Researcher: What surface of the target, a bacterial luciferase domain-containing protein, does this antibody Fv cover?

Target: MPDTLSPSQQITQAVTSWPGVEAGPGRRGEFAFTVSGREIGHLHGDHAAHFAFPKDVAASLKDEGRVVDHPVFPGKVGPAARRIADEQDIRAVIELMRLNYERVVARHGVPEAA

Starting Fv: VH: QVQLQESGPGLVKPSETLSLTCTVSGFIKIYYPWHWVRQAPGKGLEWLGVIFLGTITIYNTPFTSRLTISVDTSKNQFSLKLSSVTAADTAVYYCARRDFMALAHWGQGTLVTVSS VL: EIVLTQSPDFQSVTPKEKVTITCRASQSVVDNLHWYQQKPDQSPKLLIKHASTLQSGIPSRFSGSGSGTDFTLTINSLEAEDAATYYCQQYFSPRITFGQGTKLEIK

Folding the sequences together gives this model.
Amino acid sequence: MPDTLSPSQQITQAVTSWPGVEAGPGRRGEFAFTVSGREIGHLHGDHAAHFAFPKDVAASLKDEGRVVDHPVFPGKVGPAARRIADEQDIRAVIELMRLNYERVVARHGVPEAA
Amino acid sequence: QVQLQESGPGLVKPSETLSLTCTVSGFIKIYYPWHWVRQAPGKGLEWLGVIFLGTITIYNTPFTSRLTISVDTSKNQFSLKLSSVTAADTAVYYCARRDFMALAHWGQGTLVTVSS
Amino acid sequence: EIVLTQSPDFQSVTPKEKVTITCRASQSVVDNLHWYQQKPDQSPKLLIKHASTLQSGIPSRFSGSGSGTDFTLTINSLEAEDAATYYCQQYFSPRITFGQGTKLEIK
């Protein structure tokens, strides 16, 4: 049995460790992370992560090559994607999730644990 | 390689507003968080707050009523205003950029003295 | 608020010694614990990120370990230039906190 976690397991372990994050399946087979009832990003298996960012943030991230257009919404600025191929991509996805997490928490706070 | 430089008056009178600017080499990327940290003489580091995504701020709790952090991307600057200062606000003030969870890039710091 | 408590506050050290500084968090920060060096009249400099990852350009005599609540910064074979104050920092919560600092002086 391998001792290493899969890409999605590594991302989930990191992201769900943050106060207030919940994770679960979505309507279309994606695995979504939320805080205060708002999605911070979601995964499709071990191969892709999808995000929604404010347009100016998304444009900046796309200009730097940190994300690309969402495959379903080509040309739309806010929707964004990152393919997951290696360890660098796993870290990049966690960082992108953190960006949205901080945005949501700054506006809505961290929910109290039950 | 990003470089940060604090600027502003070195002396501020009690009850007035302390105002500092951090100038960033290159362009401010709005997805990076931009922080202010201070250090009173002989004391440790005290985090003041952060601005990120152009408009979103989080302030350390003791400063929420007195602190304003803002960014002007057209000037590659972000700023700190601390109102109603007392001698307790005398410190070296640092600006910093956070890379993920850690403050990887720091300005050289500027001493602000609050004195009559 | 997550309180970080460093030990010791101060230590007088001899070159070539192994030096250990500890940081204890009031609640788990997992691996979100980072170490800084600050020399007199200088800005803090990031040494270790995420408990154990050495920042680029930092000498390999520095290392970090720990997870959860208990963390250690180690300097193997101290050099005179390592005389400084060392701080731990967390950003597990949305608010950054620092430890109170550990000052190392050369005998």

Modeller: It covers a mostly helical face, where glutamates and arginines lie among hydrophobic side chains, and some adjoining loops. All structures and outcomes here are model predictions, unverified by measurement. Numbering runs sequentially along each chain, with no antibody scheme, and binder residues are marked heavy or light. Each round is compared with the parent sequence, the best design so far.

Researcher: If we introduce heavy F52Y, should we expect the binder to improve?

Modeller: No, expect a steep decline. In CDR-H2, heavy F52 rests against target E102 and R103. With tyrosine, the complex cannot be placed reliably, perhaps because the added hydroxyl has no room.

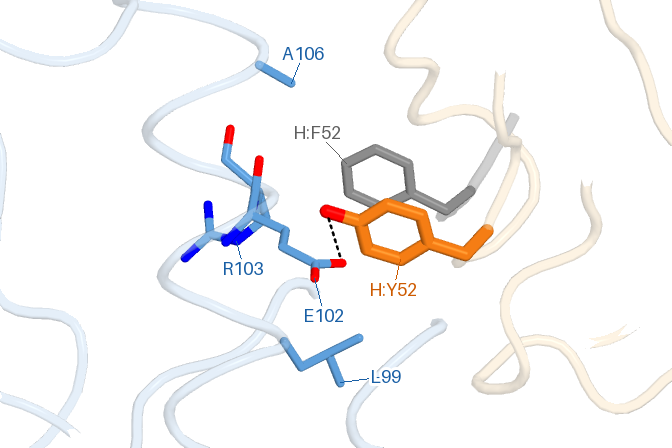
Heavy F52Y near target E102 and R103, with the old side chain gray, the new one orange and target residues blue. In every panel, a dashed line is a polar contact in that particular model; the text goes by what most predictions agree on, which may be fewer bonds.

Researcher: Is binding preserved, improved or reduced following heavy I56T and light F92Y?

Modeller: Greatly improved, in the prediction, and both enter the parent sequence. In CDR-L3, light Y92 keeps the phenylalanine's contact with target P19 and adds a hydrogen bond to the target S17 backbone. Heavy T56 only grazes target R103, where isoleucine packs. The new bond is a plausible reason, but this round cannot separate the substitutions.

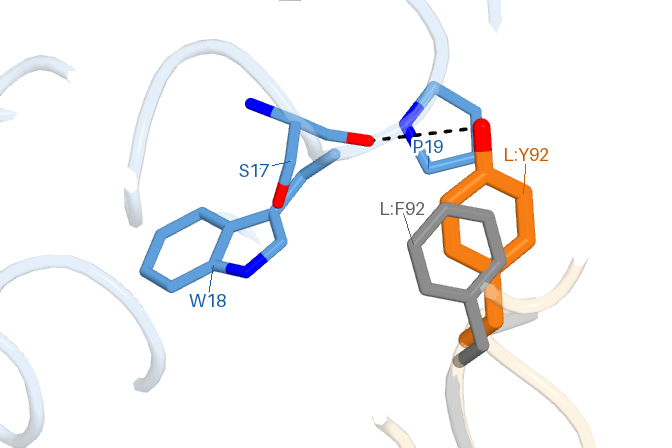
Light F92Y beside target S17, W18 and P19.

Researcher: Is binding lower or higher after heavy F52V and light Y91R?

Modeller: Predicted to be much lower, with no dependable structure. Light Y91 makes a backbone hydrogen bond to target R98 and lies against target E102. Losing both rings, or bringing a positive charge near target R98, might be responsible.

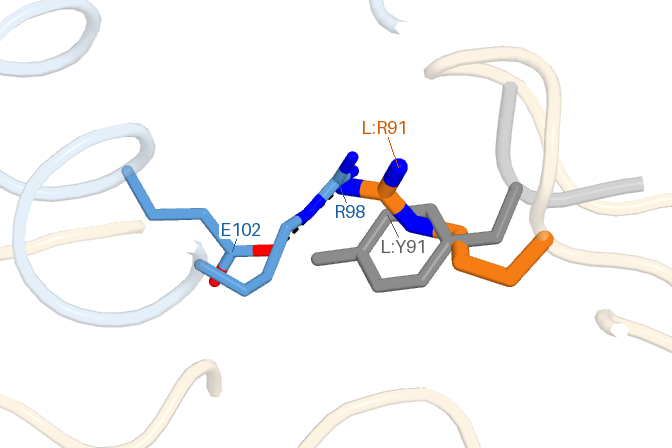
Light Y91R with target R98 and E102.

Researcher: Would you expect heavy F100L to help the binder engage?

Modeller: No, it should hinder engagement. In CDR-H3, heavy F100 spans target I94, E95 and R98, while leucine meets target R91 and E95. Heavy R98 also ends up near the like-charged target R98. The broad ring probably covers this helix better.

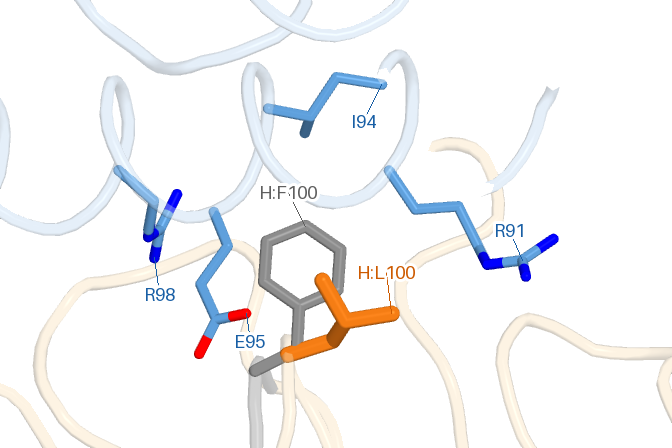
Heavy F100L among target R91, I94, E95 and R98.

Researcher: Should we expect improvement from heavy I58F with light V30N?

Modeller: No, expect a decline. Heavy F58 sits on target A106, as isoleucine does. In CDR-L1, light N30 turns a faint contact with target S17 into a hydrogen bond. These contacts do not explain the loss.

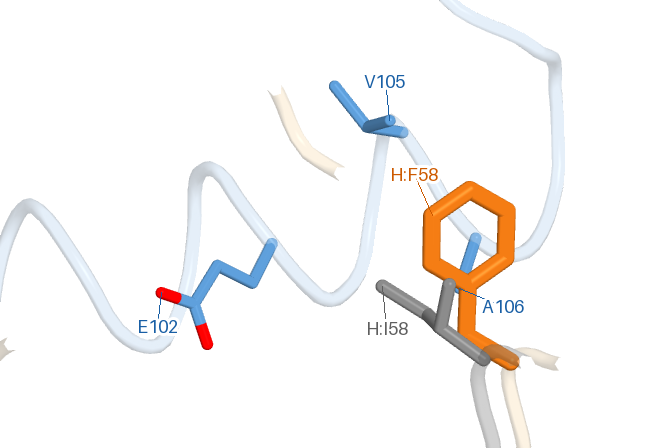
Heavy I58F near target E102, V105 and A106.

Researcher: Do heavy M101Y and light Y91R preserve, improve or reduce binding?

Modeller: They sharply reduce predicted binding, and no reliable arrangement emerges. Heavy M101 fits against target W18 and R98, where a rigid ring may be awkward. Light Y91R is again suspect, though it is not isolated.

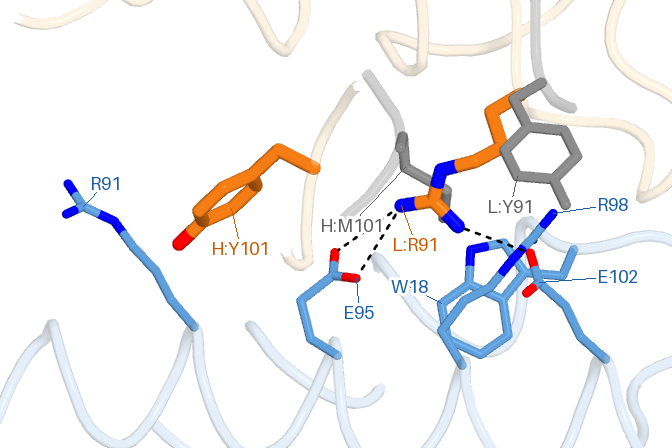
Light Y91R and heavy M101Y with target W18, R98 and E102.

Researcher: Is binding lower or higher after heavy F52P?

Modeller: Neither; it is predicted to be essentially the same, so the parent sequence stays. Proline keeps the contact with target E102 and gives up target R103, while light Y91 gains a hydrogen bond to target E102. That may compensate, and the ring appears dispensable here.

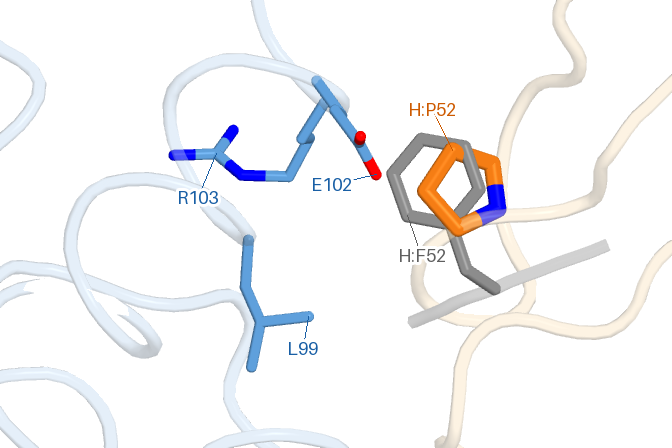
Heavy F52P beside target L99, E102 and R103.

Researcher: Would heavy R98K with light S93Y help engagement?

Modeller: No, the pair is expected to hinder it. Heavy K98 retains the salt bridge to target E102. Light Y93 reaches target P19, P111, E112 and A113, whereas serine just brushes target R98. The wider footprint brings no net benefit, for reasons the contacts leave unclear.

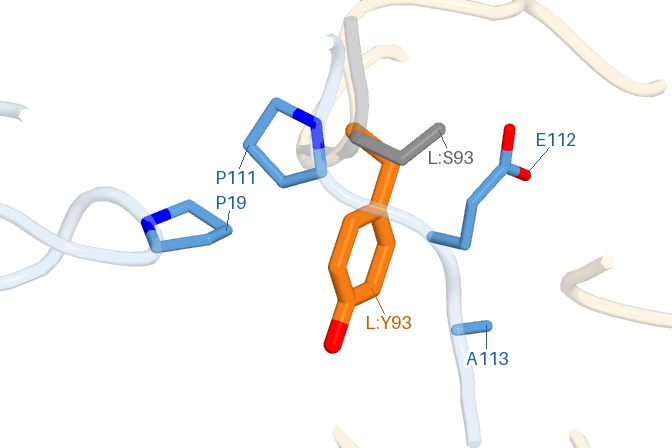
Light S93Y with target P19, P111, E112 and A113.

Researcher: If we introduce heavy I58N, should the binder improve?

Modeller: No, expect it to worsen. Heavy I58 leans on target A106, while asparagine finds no lasting contact. An alanine methyl offers a polar amide little, so this spot seems to need a nonpolar partner.

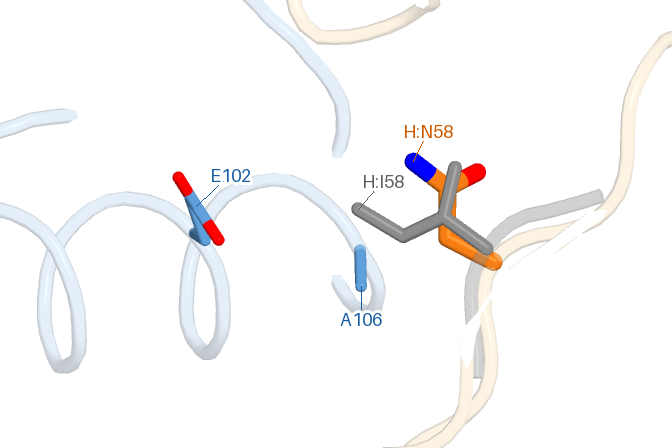
Heavy I58N near target E102 and A106.

Researcher: Is binding preserved, improved or reduced following heavy K29R and heavy F52P?

Modeller: Preserved, as modelled, and neither is kept. In CDR-H1, heavy R29 extends lysine's salt bridge with target E64 to target D63. Proline again holds target E102 without target R103. Heavy Y31 loses target R66, so gains and losses may cancel.

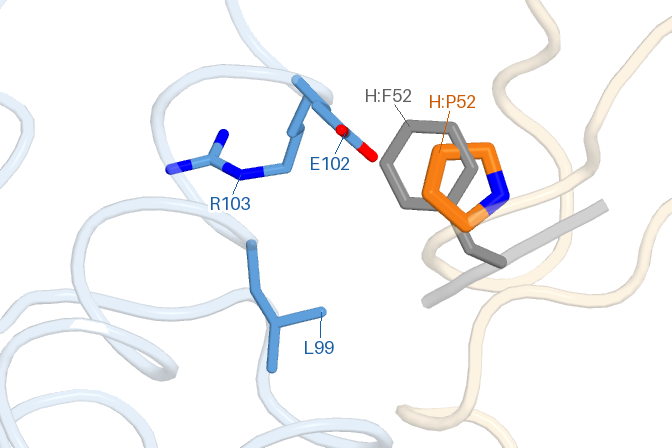
Heavy F52P with target L99, E102 and R103.

Researcher: Is binding lower or higher after heavy P33V and light R95L?

Modeller: Higher, by prediction, and both join the parent sequence. Heavy V33 skims target E95 and L99, where proline skims only the latter, and neither residue at light 95 makes steady contact. Elsewhere, heavy R98 gains a salt bridge to target E95, despite nearing target R98, and heavy F100 shifts toward target R91. The benefit may come indirectly, through loop shape.

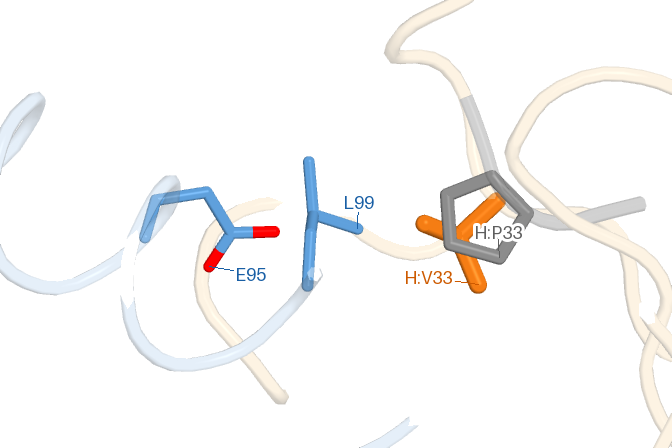
Heavy P33V near target E95 and L99.

Researcher: Would you expect heavy M101T and light Y92F to help?

Modeller: No, I expect weaker engagement. Heavy T101 hardly reaches target R98, whereas methionine packs there and on target W18. Light F92 lacks the hydroxyl and loses the bond to the target S17 backbone. The bridge from heavy R98 to target E95 also goes. Any of these could contribute.

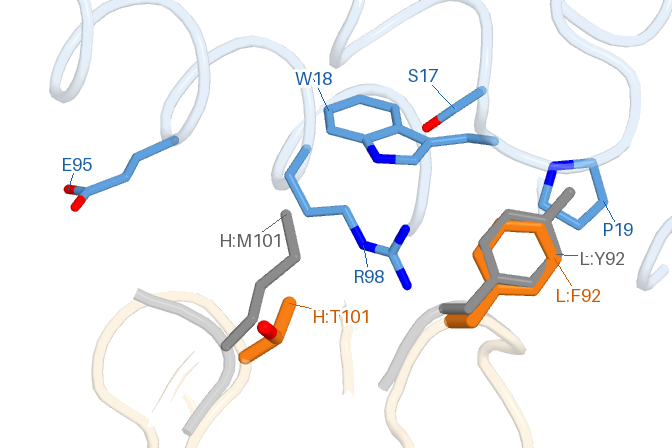
Light Y92F and heavy M101T with target S17, W18, P19 and R98.

Researcher: Should we expect light V30S with light P94V to improve the binder?

Modeller: No, expect no meaningful change, and the parent sequence stands. Light 30 stays at the fringe of target S17 either way. Light V94 keeps proline's contact with target V105 but loses target Y101, which seems tolerable in this pairing.

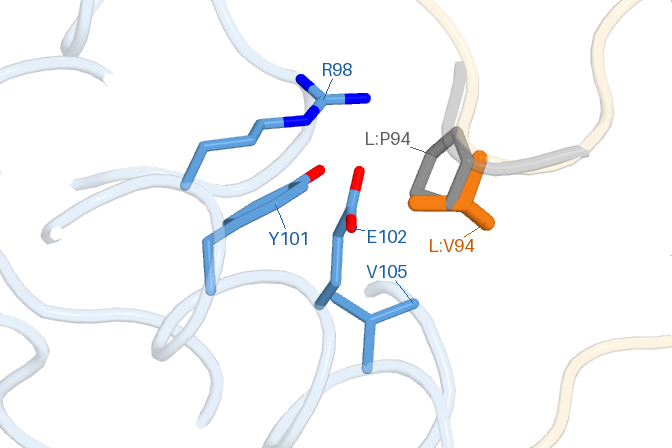
Light P94V beside target Y101, E102 and V105.

Researcher: Does heavy Y32D preserve, improve or reduce binding?

Modeller: It improves computed binding and is carried forward. Neither side chain touches the target steadily, but the neighbouring heavy I30 and Y31 both gain backbone hydrogen bonds to target E64. Aspartate may favor a CDR-H1 shape that presents its backbone to that carboxylate.

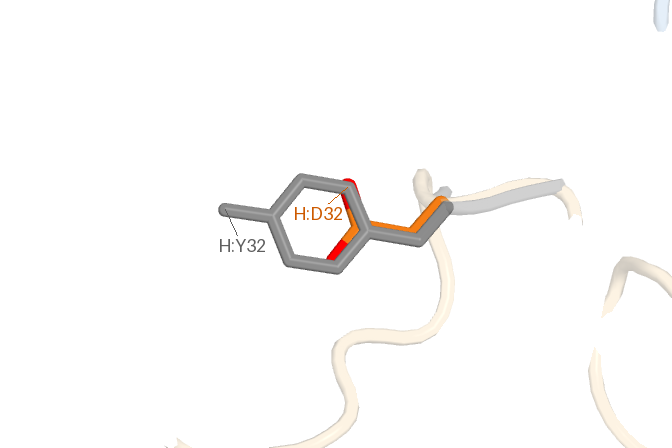
Heavy Y32D, with no target residue close enough to draw.

Researcher: Is binding lower or higher after heavy R98K and heavy F100R?

Modeller: Far lower, the model predicts. Heavy K98 keeps the bridge to target E102 but loses target E95. Heavy R100 pairs with that glutamate instead, yet gives up the ring's packing on target R91, I94 and E95 and puts positive charge beside target R91. Repulsion and lost packing probably outweigh the new bridge.

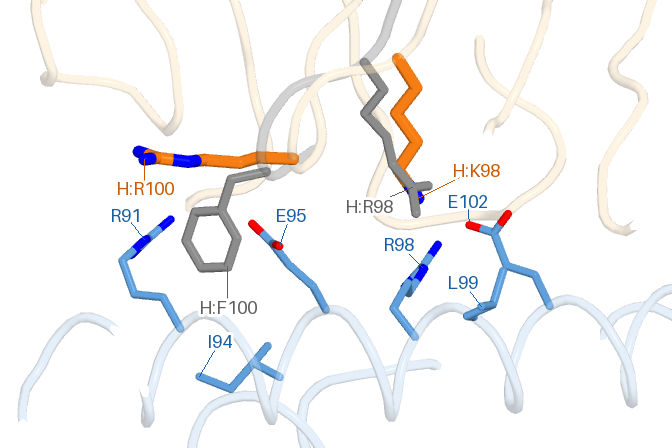
Heavy R98K and F100R among target R91, I94, E95, R98 and E102.

Researcher: Would heavy Y31Q with heavy L53Y help the binder engage?

Modeller: No, expect it to hinder engagement severely. Heavy Y31 covers target L61, R66, E95, L96 and L99. Glutamine keeps only target L61 of these, while hydrogen bonding to target S60 and E64. Heavy Y53 retains leucine's contacts and adds a bond to target N100. The new polar bonds apparently cannot replace a ring lying across leucines, though either substitution could contribute.

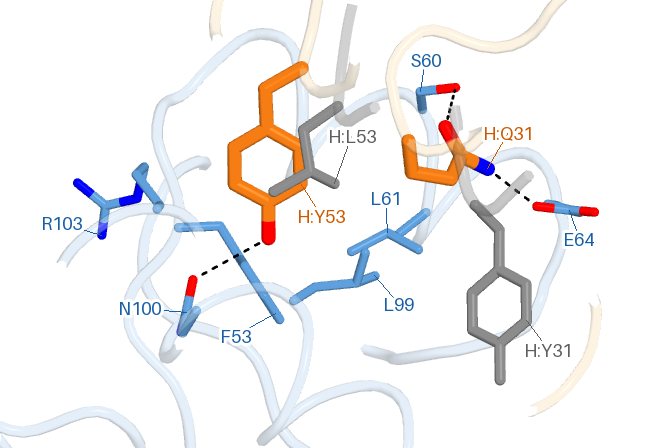
Heavy Y31Q and L53Y with target S60, L61, E64, L99 and N100.

Researcher: If we introduce heavy K29R and light P94V, should we expect improvement?

Modeller: No, expect a decline. Heavy R29 adds a salt bridge to target E64, but light V94 touches only target V105, where proline also covers target Y101, E102 and V110. Heavy Y31 loses its backbone bond to target E64 and some packing. Both substitutions appear in earlier neutral pairs, so their effects may depend on the surrounding sequence.

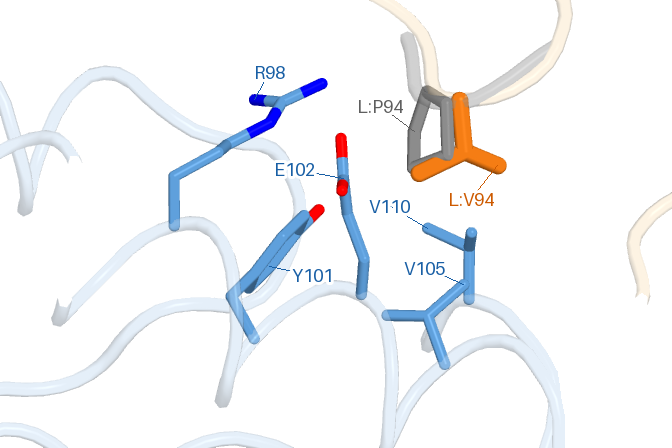
Light P94V near target Y101, E102, V105 and V110.

Researcher: Is binding preserved, improved or reduced following heavy R98Y and light Y92M?

Modeller: Strongly reduced, in the prediction. Heavy Y98 forfeits the salt bridges to target E95 and E102. Light M92 lies along target S17, W18 and P19 but loses the bond to the target S17 backbone. Those polar losses likely outweigh any relief of repulsion with target R98.

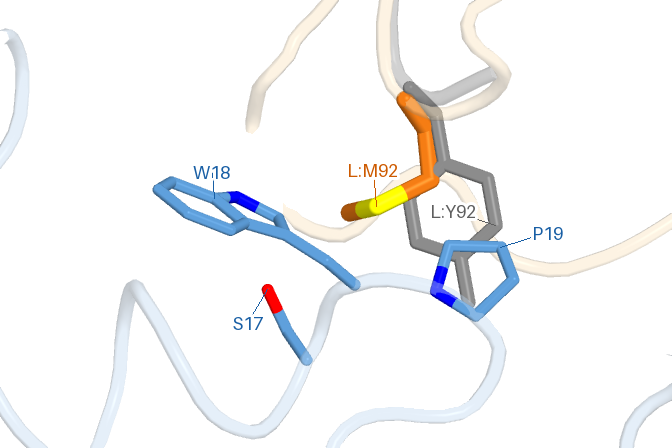
Light Y92M beside target S17, W18 and P19.

Researcher: Which design ranks best overall?

Modeller: The one carrying heavy Y32D, P33V and I56T with light F92Y and R95L. It is predicted to be far better than the start, and its interface is modelled with confidence.

Its sequence: VH: QVQLQESGPGLVKPSETLSLTCTVSGFIKIYDVWHWVRQAPGKGLEWLGVIFLGTTTIYNTPFTSRLTISVDTSKNQFSLKLSSVTAADTAVYYCARRDFMALAHWGQGTLVTVSS VL: EIVLTQSPDFQSVTPKEKVTITCRASQSVVDNLHWYQQKPDQSPKLLIKHASTLQSGIPSRFSGSGSGTDFTLTINSLEAEDAATYYCQQYYSPLITFGQGTKLEIK

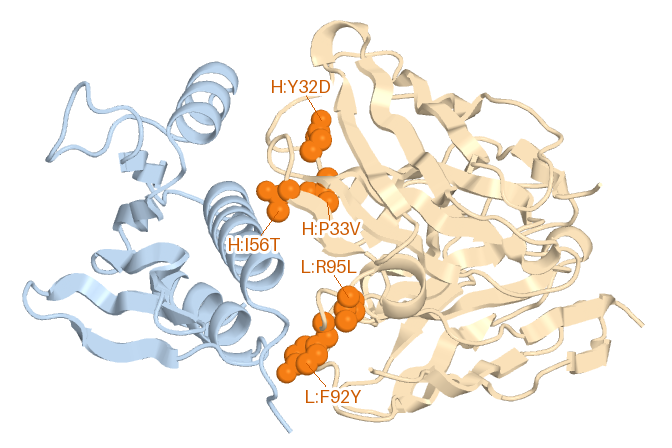
The whole final complex, with the target pale blue, the binder pale orange and side chains that differ from the start as orange spheres.

Researcher: What does this target want from a binder?

Modeller: The predictions favor nonpolar cover for the helices: rings at heavy 31 over the target leucines and at heavy 100 by target I94, isoleucine at heavy 58 on target A106, methionine at heavy 101 against target R98, and proline at light 94 by target V105. They also favor specific polar anchors: arginine at heavy 98 between target E95 and E102, tyrosine at light 92 for the target S17 backbone, and the CDR-H1 backbone facing target E64. Heavy D32, and heavy V33 together with light L95, seem to help indirectly.

They disfavor tyrosine at heavy 52, where phenylalanine or proline serves, asparagine at heavy 58 and leucine at heavy 100. Arginine at light 91 or heavy 100, close to the target's own arginines, also looks best avoided, although this, like several of the preferences above, rests on paired substitutions.